Designing a nanobody against a bacterial NifU domain protein

How does a binder hold a surface that is part helix and part loop? A helix uses most of its backbone hydrogen bonds internally and presents side chains, which here include leucine and methionine. The neighbouring loops, rich in glycine and proline, offer small rings and exposed backbone. One nanobody has to suit both kinds of chemistry.

Our target is a bacterial NIF system FeS cluster assembly NifU C-terminal domain-containing protein: MDTSTETVITITDEALEQITALRDQEAIPGLALGIRISGVGSQGFIYETAFLRPEDVDDGDHIEEHATIPVAIPQESVDQLRGSVLDLTPDTGGLVLRNPNPATPPLGDPSEDLELEGSVEERIRTLLDKRINPAIASHGGIATLVRVELPLAYLELGGGCQGCGLAAMTLRQGIEATIKDQIPEIDEVVDVTNHDLGENPFYV

Our starting nanobody has 116 residues: EVQLVESGGGLVQPGRSLTLSCAASGFPVSNYAMGWYRQAPGKQRELVAAILGRTLEYADSVKGRFTISRDNAKNSIYLQMNSLRPEDTALYYCAAYEYYLNVEYWGQGTQVTVSS

The predicted pose of the binder on its target:
């Protein structure tokens, strides 16, 4: 068995004890612990936790069992929570969620439905025009599709996306994350800004 | 509040190794692009190494000699500097970038001096 049933999060024994005690104070049978990411703020991900009655758990939620309590995670939060550890802080005894995943800034409004139709190239151009470039423009960035050679997309990045720096690195990762999320055929985005466009960067 | 505290600088001979540490508070290091910059007297500050998620970036002048790493449990990043050269002499800064506010946070720096 290749651990296909692994949990999304880990809860330490100490944290589980505290969570169970808090749940038992509610005096309601069958409560699950709900955990979701509700946004990204200045301190990283914004988490919301709540005890949920069984009827309040959505049918599509990911449910995993942790010894004394089921944990419900909305599907949109599963990937961003994967590998997180729910622990107690040693000094205060408060609960903390230690998340190894970066809080990649949202590019564009994810609640806005964007109709991506056509070839991979056409869908990437629409995504750049309607979601990515409007979002990065406020940080001085721009991204242009040069070509697609599946599973790779080649982009030319401009402005605040260029060069060596933490801000530029963050913008480039946000662009790649958004493309990979919305265009399943793409595994990697290649930045061709630092190469001659008349040459194939794979052979350098 | 956000704080970055560097340590581990010092005087070393060429060819030796040194490890810099940066302890962060006020945010989890896993959530931000973080890295090391350096500034020698009379020169512009330059990015030396950066980490964001699983992605690492290095200045060309340090590739193969320097390694950045992250320890989420200690909320810290590190710079392992091997095969040090006199041109690596600089004040080394830990930095983090907060995208939502479009702000960089900086430590006070730790001096590395490579001299015979």
């Amino acid at each position: 068995m290749d651990t296909s049933t692994e949990t999304v999060i880990t809860i330490t024994d100490e944290a589980l004890e505290q969570i169970t005690a808090l749940r038992d104070q509610e005096a309601i049978p069958g409560l699950a612990l709900g955990i979701r990411i509700s946004g990204v703020g200045s301190q990283g991900f914004i988490y919301e936790t709540a005890f949920l009655r069984p009827e309040d758990v959505d049918d599509g939620d990911h449910i995993e069992e942790h010894a004394t309590i089921p944990v419900a995670i909305p599907q949109e939060s599963v990937d961003q929570l994967r590998g997180s550890v729910l622990d107690l802080t040693p000094d205060t005894g408060g609960l903390v969620l230690r998340n190894p995943n970066p809080a990649t800034p949202p590019l564009g409004d994810p609640s806005e439905d964007l109709e991506l139709e056509g070839s991979v190239e056409e869908r990437i151009r629409t995504l750049l025009d309607k979601r990515i470039n409007p979002a990065i423009a406020s940080h001085g960035g721009i991204a242009t599709l040069v070509r697609v050679e599946l599973p790779l997309a080649y982009l030319e990045l401009g402005g605040g996306c260029q060069g060596c720096g933490l801000a530029a690195m963050t913008l480039r990762q946000g662009i790649e994350a958004t493309i990979k999320d919305q265009i399943p055929e793409i595994d990697e985005v290649v930045d061709v800004t630092n190469h001659d466009l008349g040459e194939n960067p794979f052979y350098v | 509040e956000v704080q970055l505290v560097e340590s581990g600088g010092g005087l070393v001979q060429p060819g030796r190794s040194l490890t810099l540490s940066c302890a962060a508070s006020g945010f989890p290091v896993s959530n931000y692009a973080m890295g090391w910059y350096r500034q020698a007297p009379g020169k512009q500050r330059e990015l030396v190494a950066a980490i964001l998620g699983r992605t690492l970036e290095y200045a060309d002048s340090v590739k193969g000699r320097f390694t950045i790493s992250r320890d989420n449990a200690k909320n810290s990043i590190y710079l392992q500097m091997n095969s040090l050269r006199p041109e690596d002499t600089a004040l080394y800064y830990c930095a983090a970038y907060e995208y939502y506010l479009n702000v960089e946070y900086w430590g006070q720096g730790t001096q590395v001096t490579v001299s015979s």

Every structure and ranking here is computed from a model of the interface, and none is measured. Numbering is sequential along each chain and follows no antibody scheme.

At the start, the binder's CDR2 and nearby framework face the target's helix around Leu166 and Met169. CDR1 meets the target's loops around Ser42 and Ala103, and CDR3 reaches both helix and loops. Each mutant is made from, and compared with, the best design so far, which we call the parent sequence.

1. We begin with Y97F and Y99L in CDR3, and the mutant ranks lower. Phe97 keeps the tyrosine's contacts with the target's Leu166, Ala167 and Thr170. Tyr99, however, lies against the target's Pro105, His139, Thr170 and Leu171, with a backbone hydrogen bond to His139, and leucine retains only Thr170. The missing ring is the likelier cause, and the parent sequence stays.

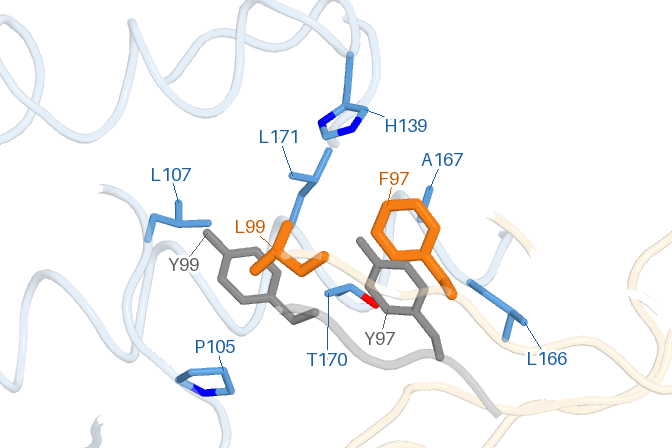
Y99L and Y97F, with old side chains in gray, new ones in orange and target residues, including Pro105, His139 and Leu166, in blue. These views use one predicted model apiece and draw its polar contacts as dashes; only those that persist from model to model count as bonds in the text.

2. Pairing Y32H in CDR1 with L52F in CDR2 gives a mutant that ranks higher. Phe52 keeps leucine's contacts with the target's Met169, Thr170 and Gln173 and adds Pro105, so its broader face may help bridge helix and loop. Tyr32 hydrogen-bonds to the target backbone at Ser42, Gln43 and Gly44, whereas His32 bonds only at Ser42. Meanwhile, the binder's Tyr100 gains packing and a hydrogen bond at the target's Val40. We cannot divide the credit, and both mutations carry forward.

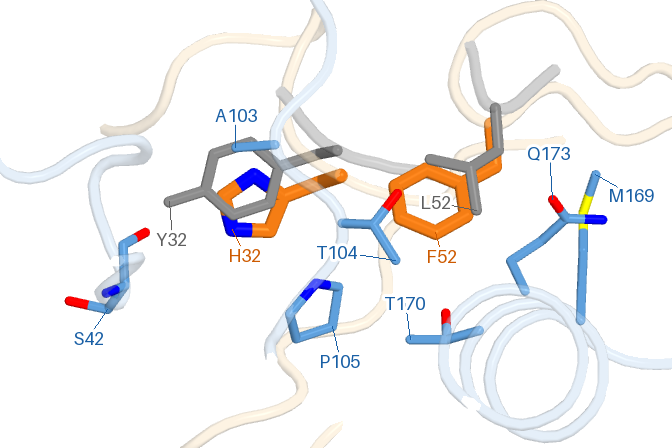
L52F and Y32H with the target's Ser42, Pro105, Met169, Thr170 and Gln173.

3. With N31V and Y97E, the mutant ranks far lower. It has no reliably predicted position on the target, so we can read only the old contacts: binder Asn31 against target Gly44 and Ala103, and binder Tyr97 against target Leu166, Ala167 and Thr170. Burying a carboxylate on that largely nonpolar patch is plausibly costly, though the valine may contribute.

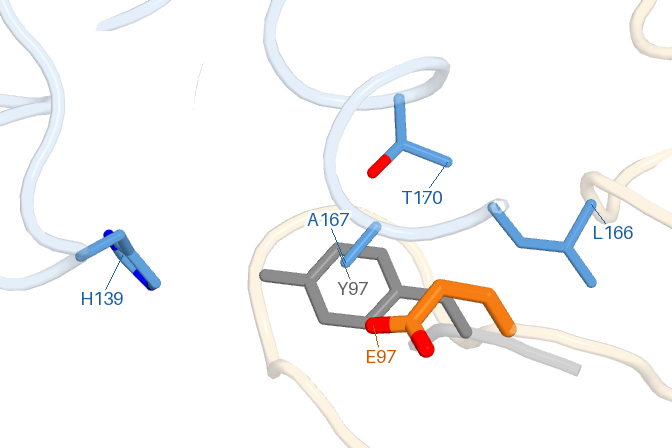
Y97E with the target's His139, Leu166, Ala167 and Thr170.

4. Next come S30R and Y100L, which together rank lower. Ser30 only grazes the target, and arginine finds no lasting partner. Tyr100 has more to lose: it rests on the target's Val40, Gly41, Ser42 and Pro105 and hydrogen-bonds to the Val40 backbone. Leucine holds none of these steadily, suggesting that a flat ring suits this surface better than a branched chain.

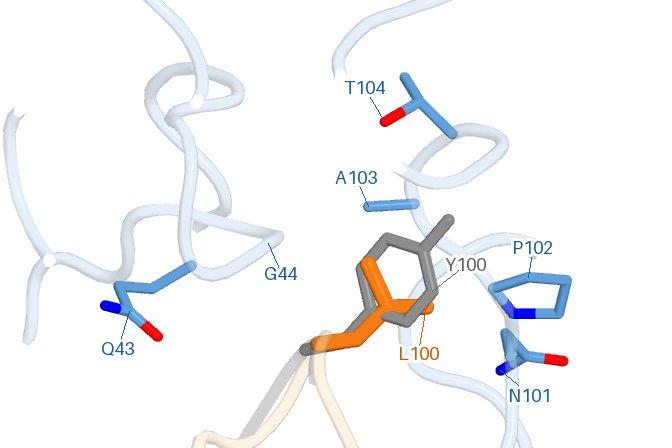
Y100L, with the old binder laid onto the new pose, beside the target's Gln43, Gly44 and Asn101 through Thr104.

5. The triple mutant S30V, E98Y and Y99A ranks far lower. Val30 picks up the target's Pro100, and Tyr98 trades glutamate's packing on the target's Ser42 for hydrogen bonds to the Ser42 backbone and Gln43. But Ala99 merely brushes the target's Thr170, giving up Pro105, Leu107, His139 and Leu171, and the binder's Asn31 and Asn102 also lose contacts. Emptying the space around position 99 probably outweighs the gains.

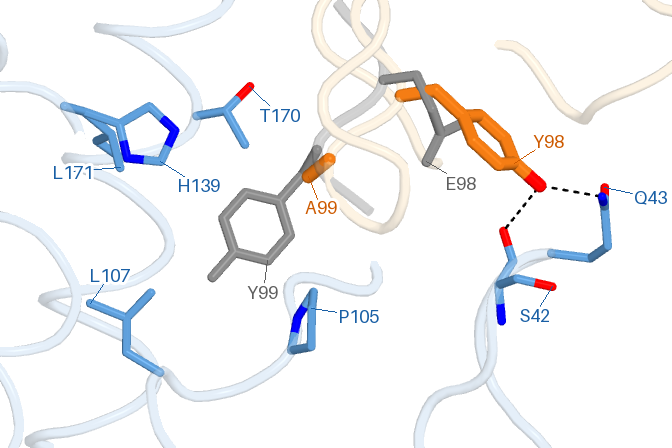
Y99A and E98Y with the target's Ser42, Gln43, Pro105, His139 and Leu171.

6. Combining F27T with Y97F ranks lower than the parent sequence. Position 27 skims the target's Gln43 either way, and Phe97 covers the same helical residues as tyrosine. The losses appear elsewhere: binder Asn31 leaves target Ala103, and binder Tyr99 loses its backbone hydrogen bond to target His139. Either mutation might be shifting the binder's loops.

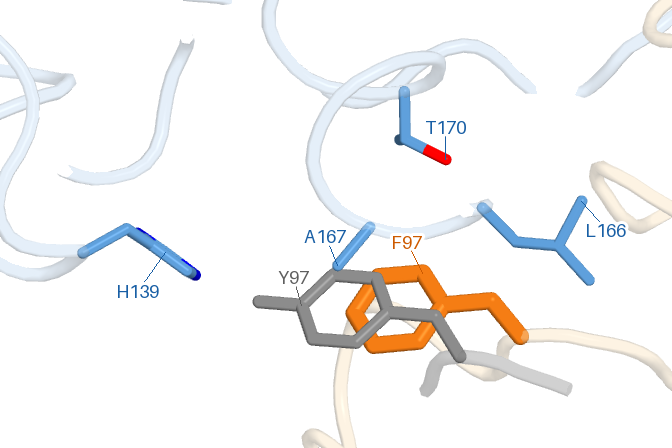
Y97F with the target's His139, Leu166, Ala167 and Thr170.

7. Now take G35I with F52I: this mutant ranks far lower. No dependable bound arrangement emerges. In the parent sequence, Gly35 sits just within reach of the target's Leu166, and Phe52 spans the target's Pro105 and helix. Isoleucine could crowd the first position or fail to cover the second, and we cannot separate these explanations.

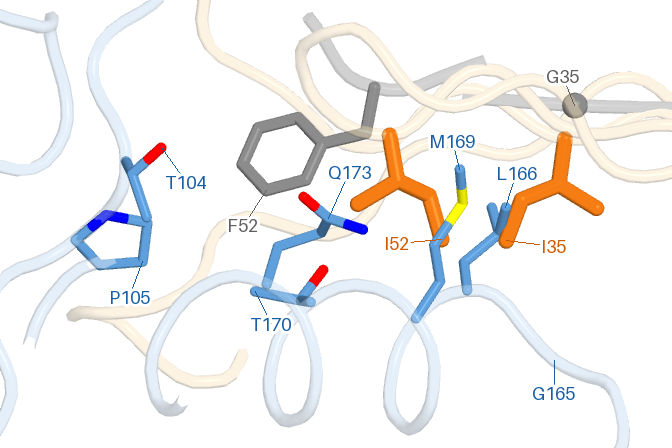
F52I and G35I, laid onto the parent's pose, with the target's Pro105, Leu166, Met169 and Gln173.

8. Two CDR1 mutations, G26S and N31W, leave the design ranking lower. Ser26 loses glycine's backbone hydrogen bond to the target's Gln43. Trp31 touches the target's Gln43 and Gly44, where asparagine touches Gly44 and Ala103. Although binder Phe52 gains target Thr104, binder Glu98 leaves target Ser42 and binder Tyr100 loses its hydrogen bond to target Val40. The bulky indole may disturb the fit along that loop.

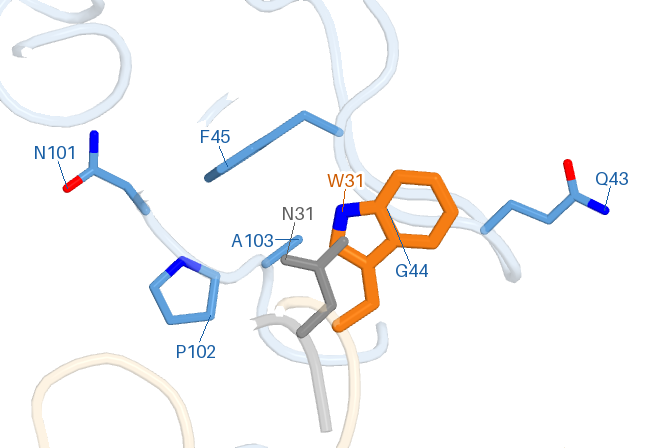
N31W with the target's Gln43, Gly44, Phe45 and Ala103.

9. The mutant carrying S30G and L101Q ranks higher. Like serine, Gly30 only lightly touches the target loop around Asn99, and neither residue at 101 makes a persistent contact. Elsewhere, binder His32 gains target Gln43 and binder Asn72 gains target Pro100. Perhaps glycine lets CDR1 settle, or glutamine better suits a position facing water. Both mutations join the parent sequence.

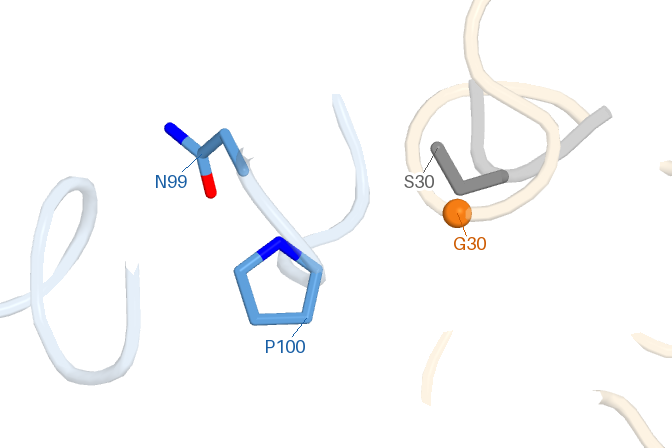
S30G with the target's Asn99 and Pro100.

10. M34V, R54K and Y100F arrive together, and the result ranks higher. Position 34 still just grazes the target's Leu166, and position 54 still has no stable partner. Phe100 keeps the target's Val40 and Gly41, exchanges Ser42 for Pro105 and gives up the hydrogen bond to Val40, which therefore seems dispensable. Binder Leu47 also loses target Gly165. These contacts do not clearly explain the gain, but all three mutations carry forward.

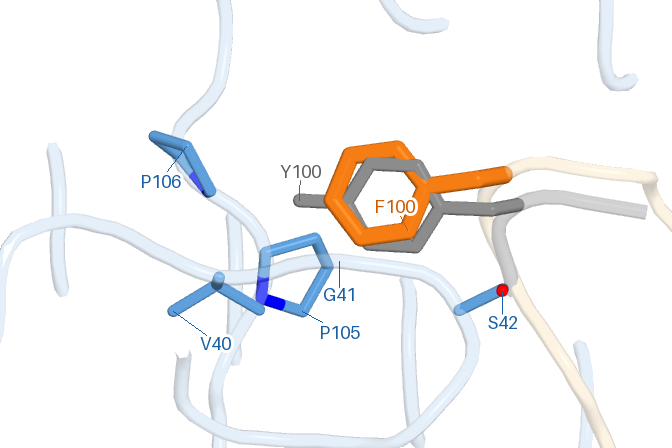
Y100F with the target's Val40, Gly41, Ser42, Pro105 and Pro106.

11. Within CDR2, the combination F52Y, T55M and L56V ranks lower. Tyr52 keeps phenylalanine's packing on the target's Pro102, Met169, Thr170 and Gln173, but loses the backbone hydrogen bond to Gln173. Met55 touches the target's Met169 and Gln173 without threonine's hydrogen bond to the latter, and position 56 remains marginal. Losing two bonds to one glutamine may cost more than a little new packing elsewhere returns.

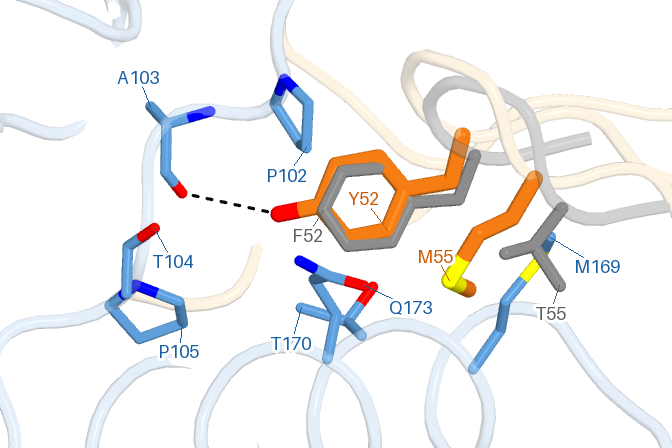
F52Y and T55M with the target's Pro102, Met169, Thr170 and Gln173.

12. With L56I and Y99F, we get a mutant that ranks lower. Ile56, like leucine, hardly meets the target's Met169. Phe99 preserves tyrosine's contacts, including the backbone hydrogen bond to the target's His139, and even adds the target's Thr170. The contacts leave this result unexplained, although the tyrosine hydroxyl may matter in a way they do not show.

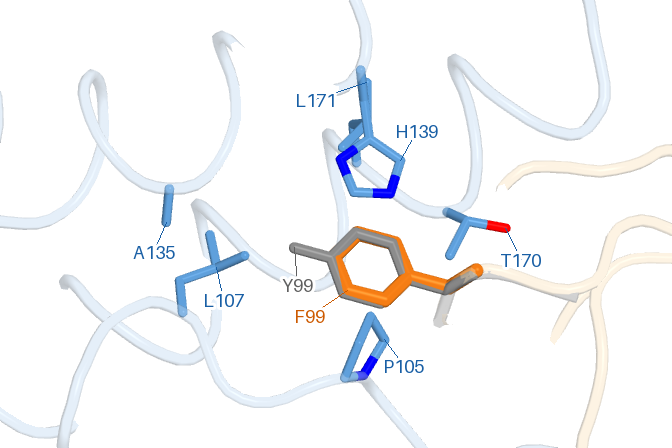
Y99F with the target's Pro105, Leu107, His139, Thr170 and Leu171.

13. Together, F52Y, E57Y and F100M rank lower. Tyr52 loses the target's Pro102 and the backbone hydrogen bond to Gln173. Glu57 lies against the target's Met169 and forms a salt bridge with Arg172, while Tyr57 instead meets the target's Cys164 and Val204. Met100 abandons the phenyl ring's contacts and only brushes the target's Ser42. Any of these losses could matter, despite added packing by the binder's Asn31 and Leu47.

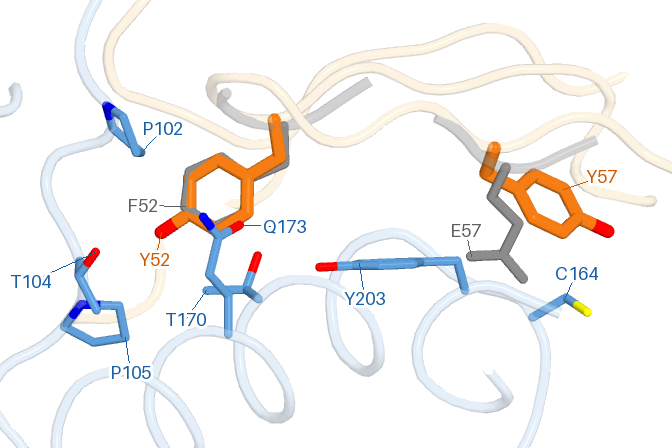
F52Y and E57Y with the target's Pro102, Cys164, Thr170 and Gln173.

14. Returning to leucine with F52L, alongside Y99F, ranks lower. Leu52 loses the target's Thr170 and the backbone hydrogen bond to Gln173, and the binder's Thr55 loses its own bond to that glutamine. Phe99 trades the target's Leu107 for Thr170, while binder Phe100 gains some loop contacts. Phe52 may help position CDR2 against the helix, but the mutation at 99 could share the blame.

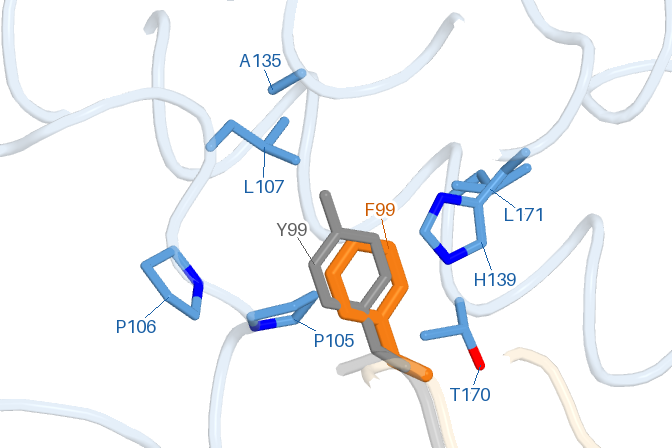
Y99F with the target's Pro105, Pro106, Leu107, His139 and Thr170.

15. The mutant with G30Y, A33D and F52W ranks far lower. Its placement on the target is too uncertain to interpret. In the parent sequence, Gly30 skirts the target's Pro100 through Pro102, Ala33 rests on the target's Leu166, and Phe52 lies along the helix. A charge against leucine is a plausible problem, as is extra bulk at either of the other positions.

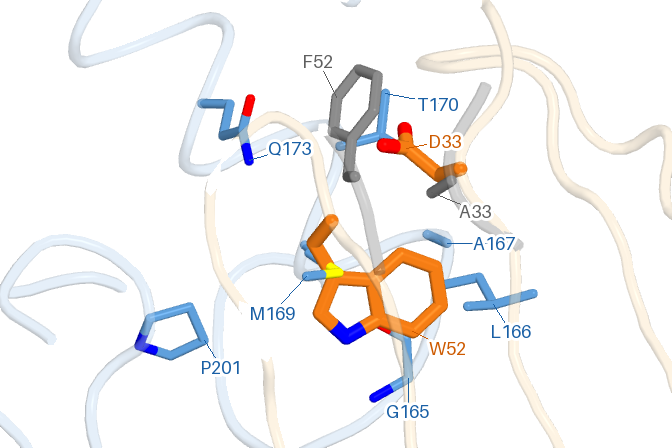
F52W and A33D, laid onto the parent's pose, with the target's Leu166, Met169, Thr170 and Gln173.

16. Introducing I51F, F52T and F100E makes the design rank far lower. Phe51 loses isoleucine's faint contact with the target's Met169. Thr52 keeps the backbone hydrogen bond to the target's Gln173 but packs only against Met169, and Glu100 scarcely engages the target loop at Val40. The binder's Asn31 and His32 also lose hydrogen bonds to the target backbone. Removing the rings at 52 and 100 probably loosens the fit across the site.

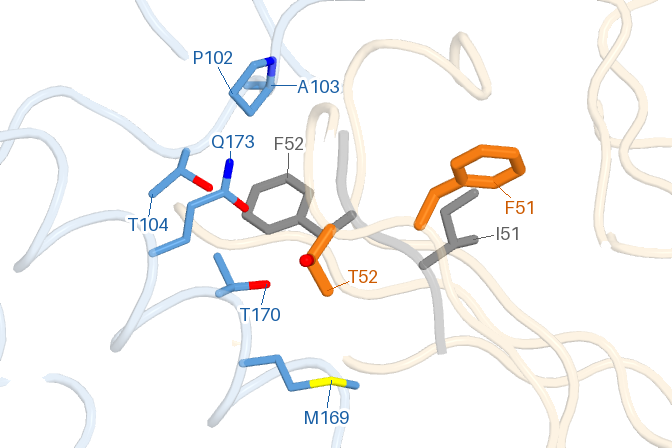
F52T and I51F with the target's Pro102, Met169, Thr170 and Gln173.

The best design overall is mutant 10, which carries S30G, Y32H, M34V, L52F, R54K, Y100F and L101Q. It ranks far higher than the start, and its interface is confidently predicted.

Here is its sequence: EVQLVESGGGLVQPGRSLTLSCAASGFPVGNHAVGWYRQAPGKQRELVAAIFGKTLEYADSVKGRFTISRDNAKNSIYLQMNSLRPEDTALYYCAAYEYFQNVEYWGQGTQVTVSS

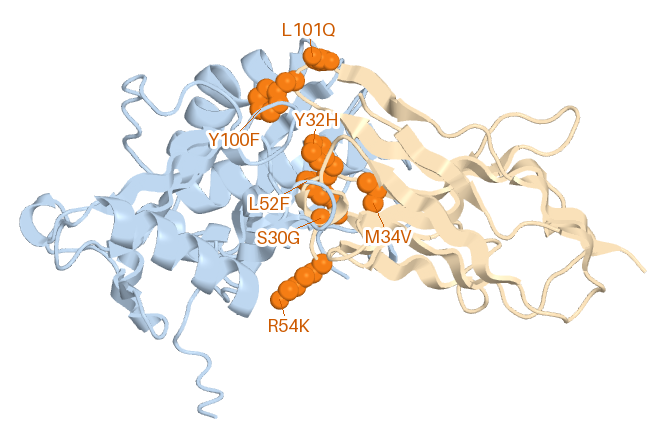
The whole final complex, with the target in pale blue, the binder in pale orange and side chains that differ from the start as orange spheres.

So what does this target want from a binder? Along the helix, the predictions favor nonpolar cover with polar partners at its edge. The binder's Ala33, Tyr37 and Tyr97 meet the target's Leu166, while the binder's Ala50, Phe52, Thr55 and Glu57 surround the target's Met169. Thr55 and the Phe52 backbone hydrogen-bond to the target's Gln173. The binder's Glu57 and Lys63 pair with the target's Arg172 and Glu199, respectively, although binder Asp60 leaves a like charge near Glu199.

Toward the loops, the predictions favor aromatic rings and compact polar side chains. Tyrosine at binder position 99 spans the target's Pro105, Leu107, His139 and Leu171, and phenylalanine at 100 covers the target's Val40, Gly41 and Pro105. The binder's Asn31 and His32 supply hydrogen bonds to exposed target backbone.

The predictions disfavor mutants that put acids at binder positions 33, 97 or 100, remove the rings at 99 or 100, replace Phe52, or add bulk at 30, 31 or 35. Even those with phenylalanine for tyrosine at 97 or 99 rank lower. Because every mutant carries several mutations, each preference at a single position remains an inference.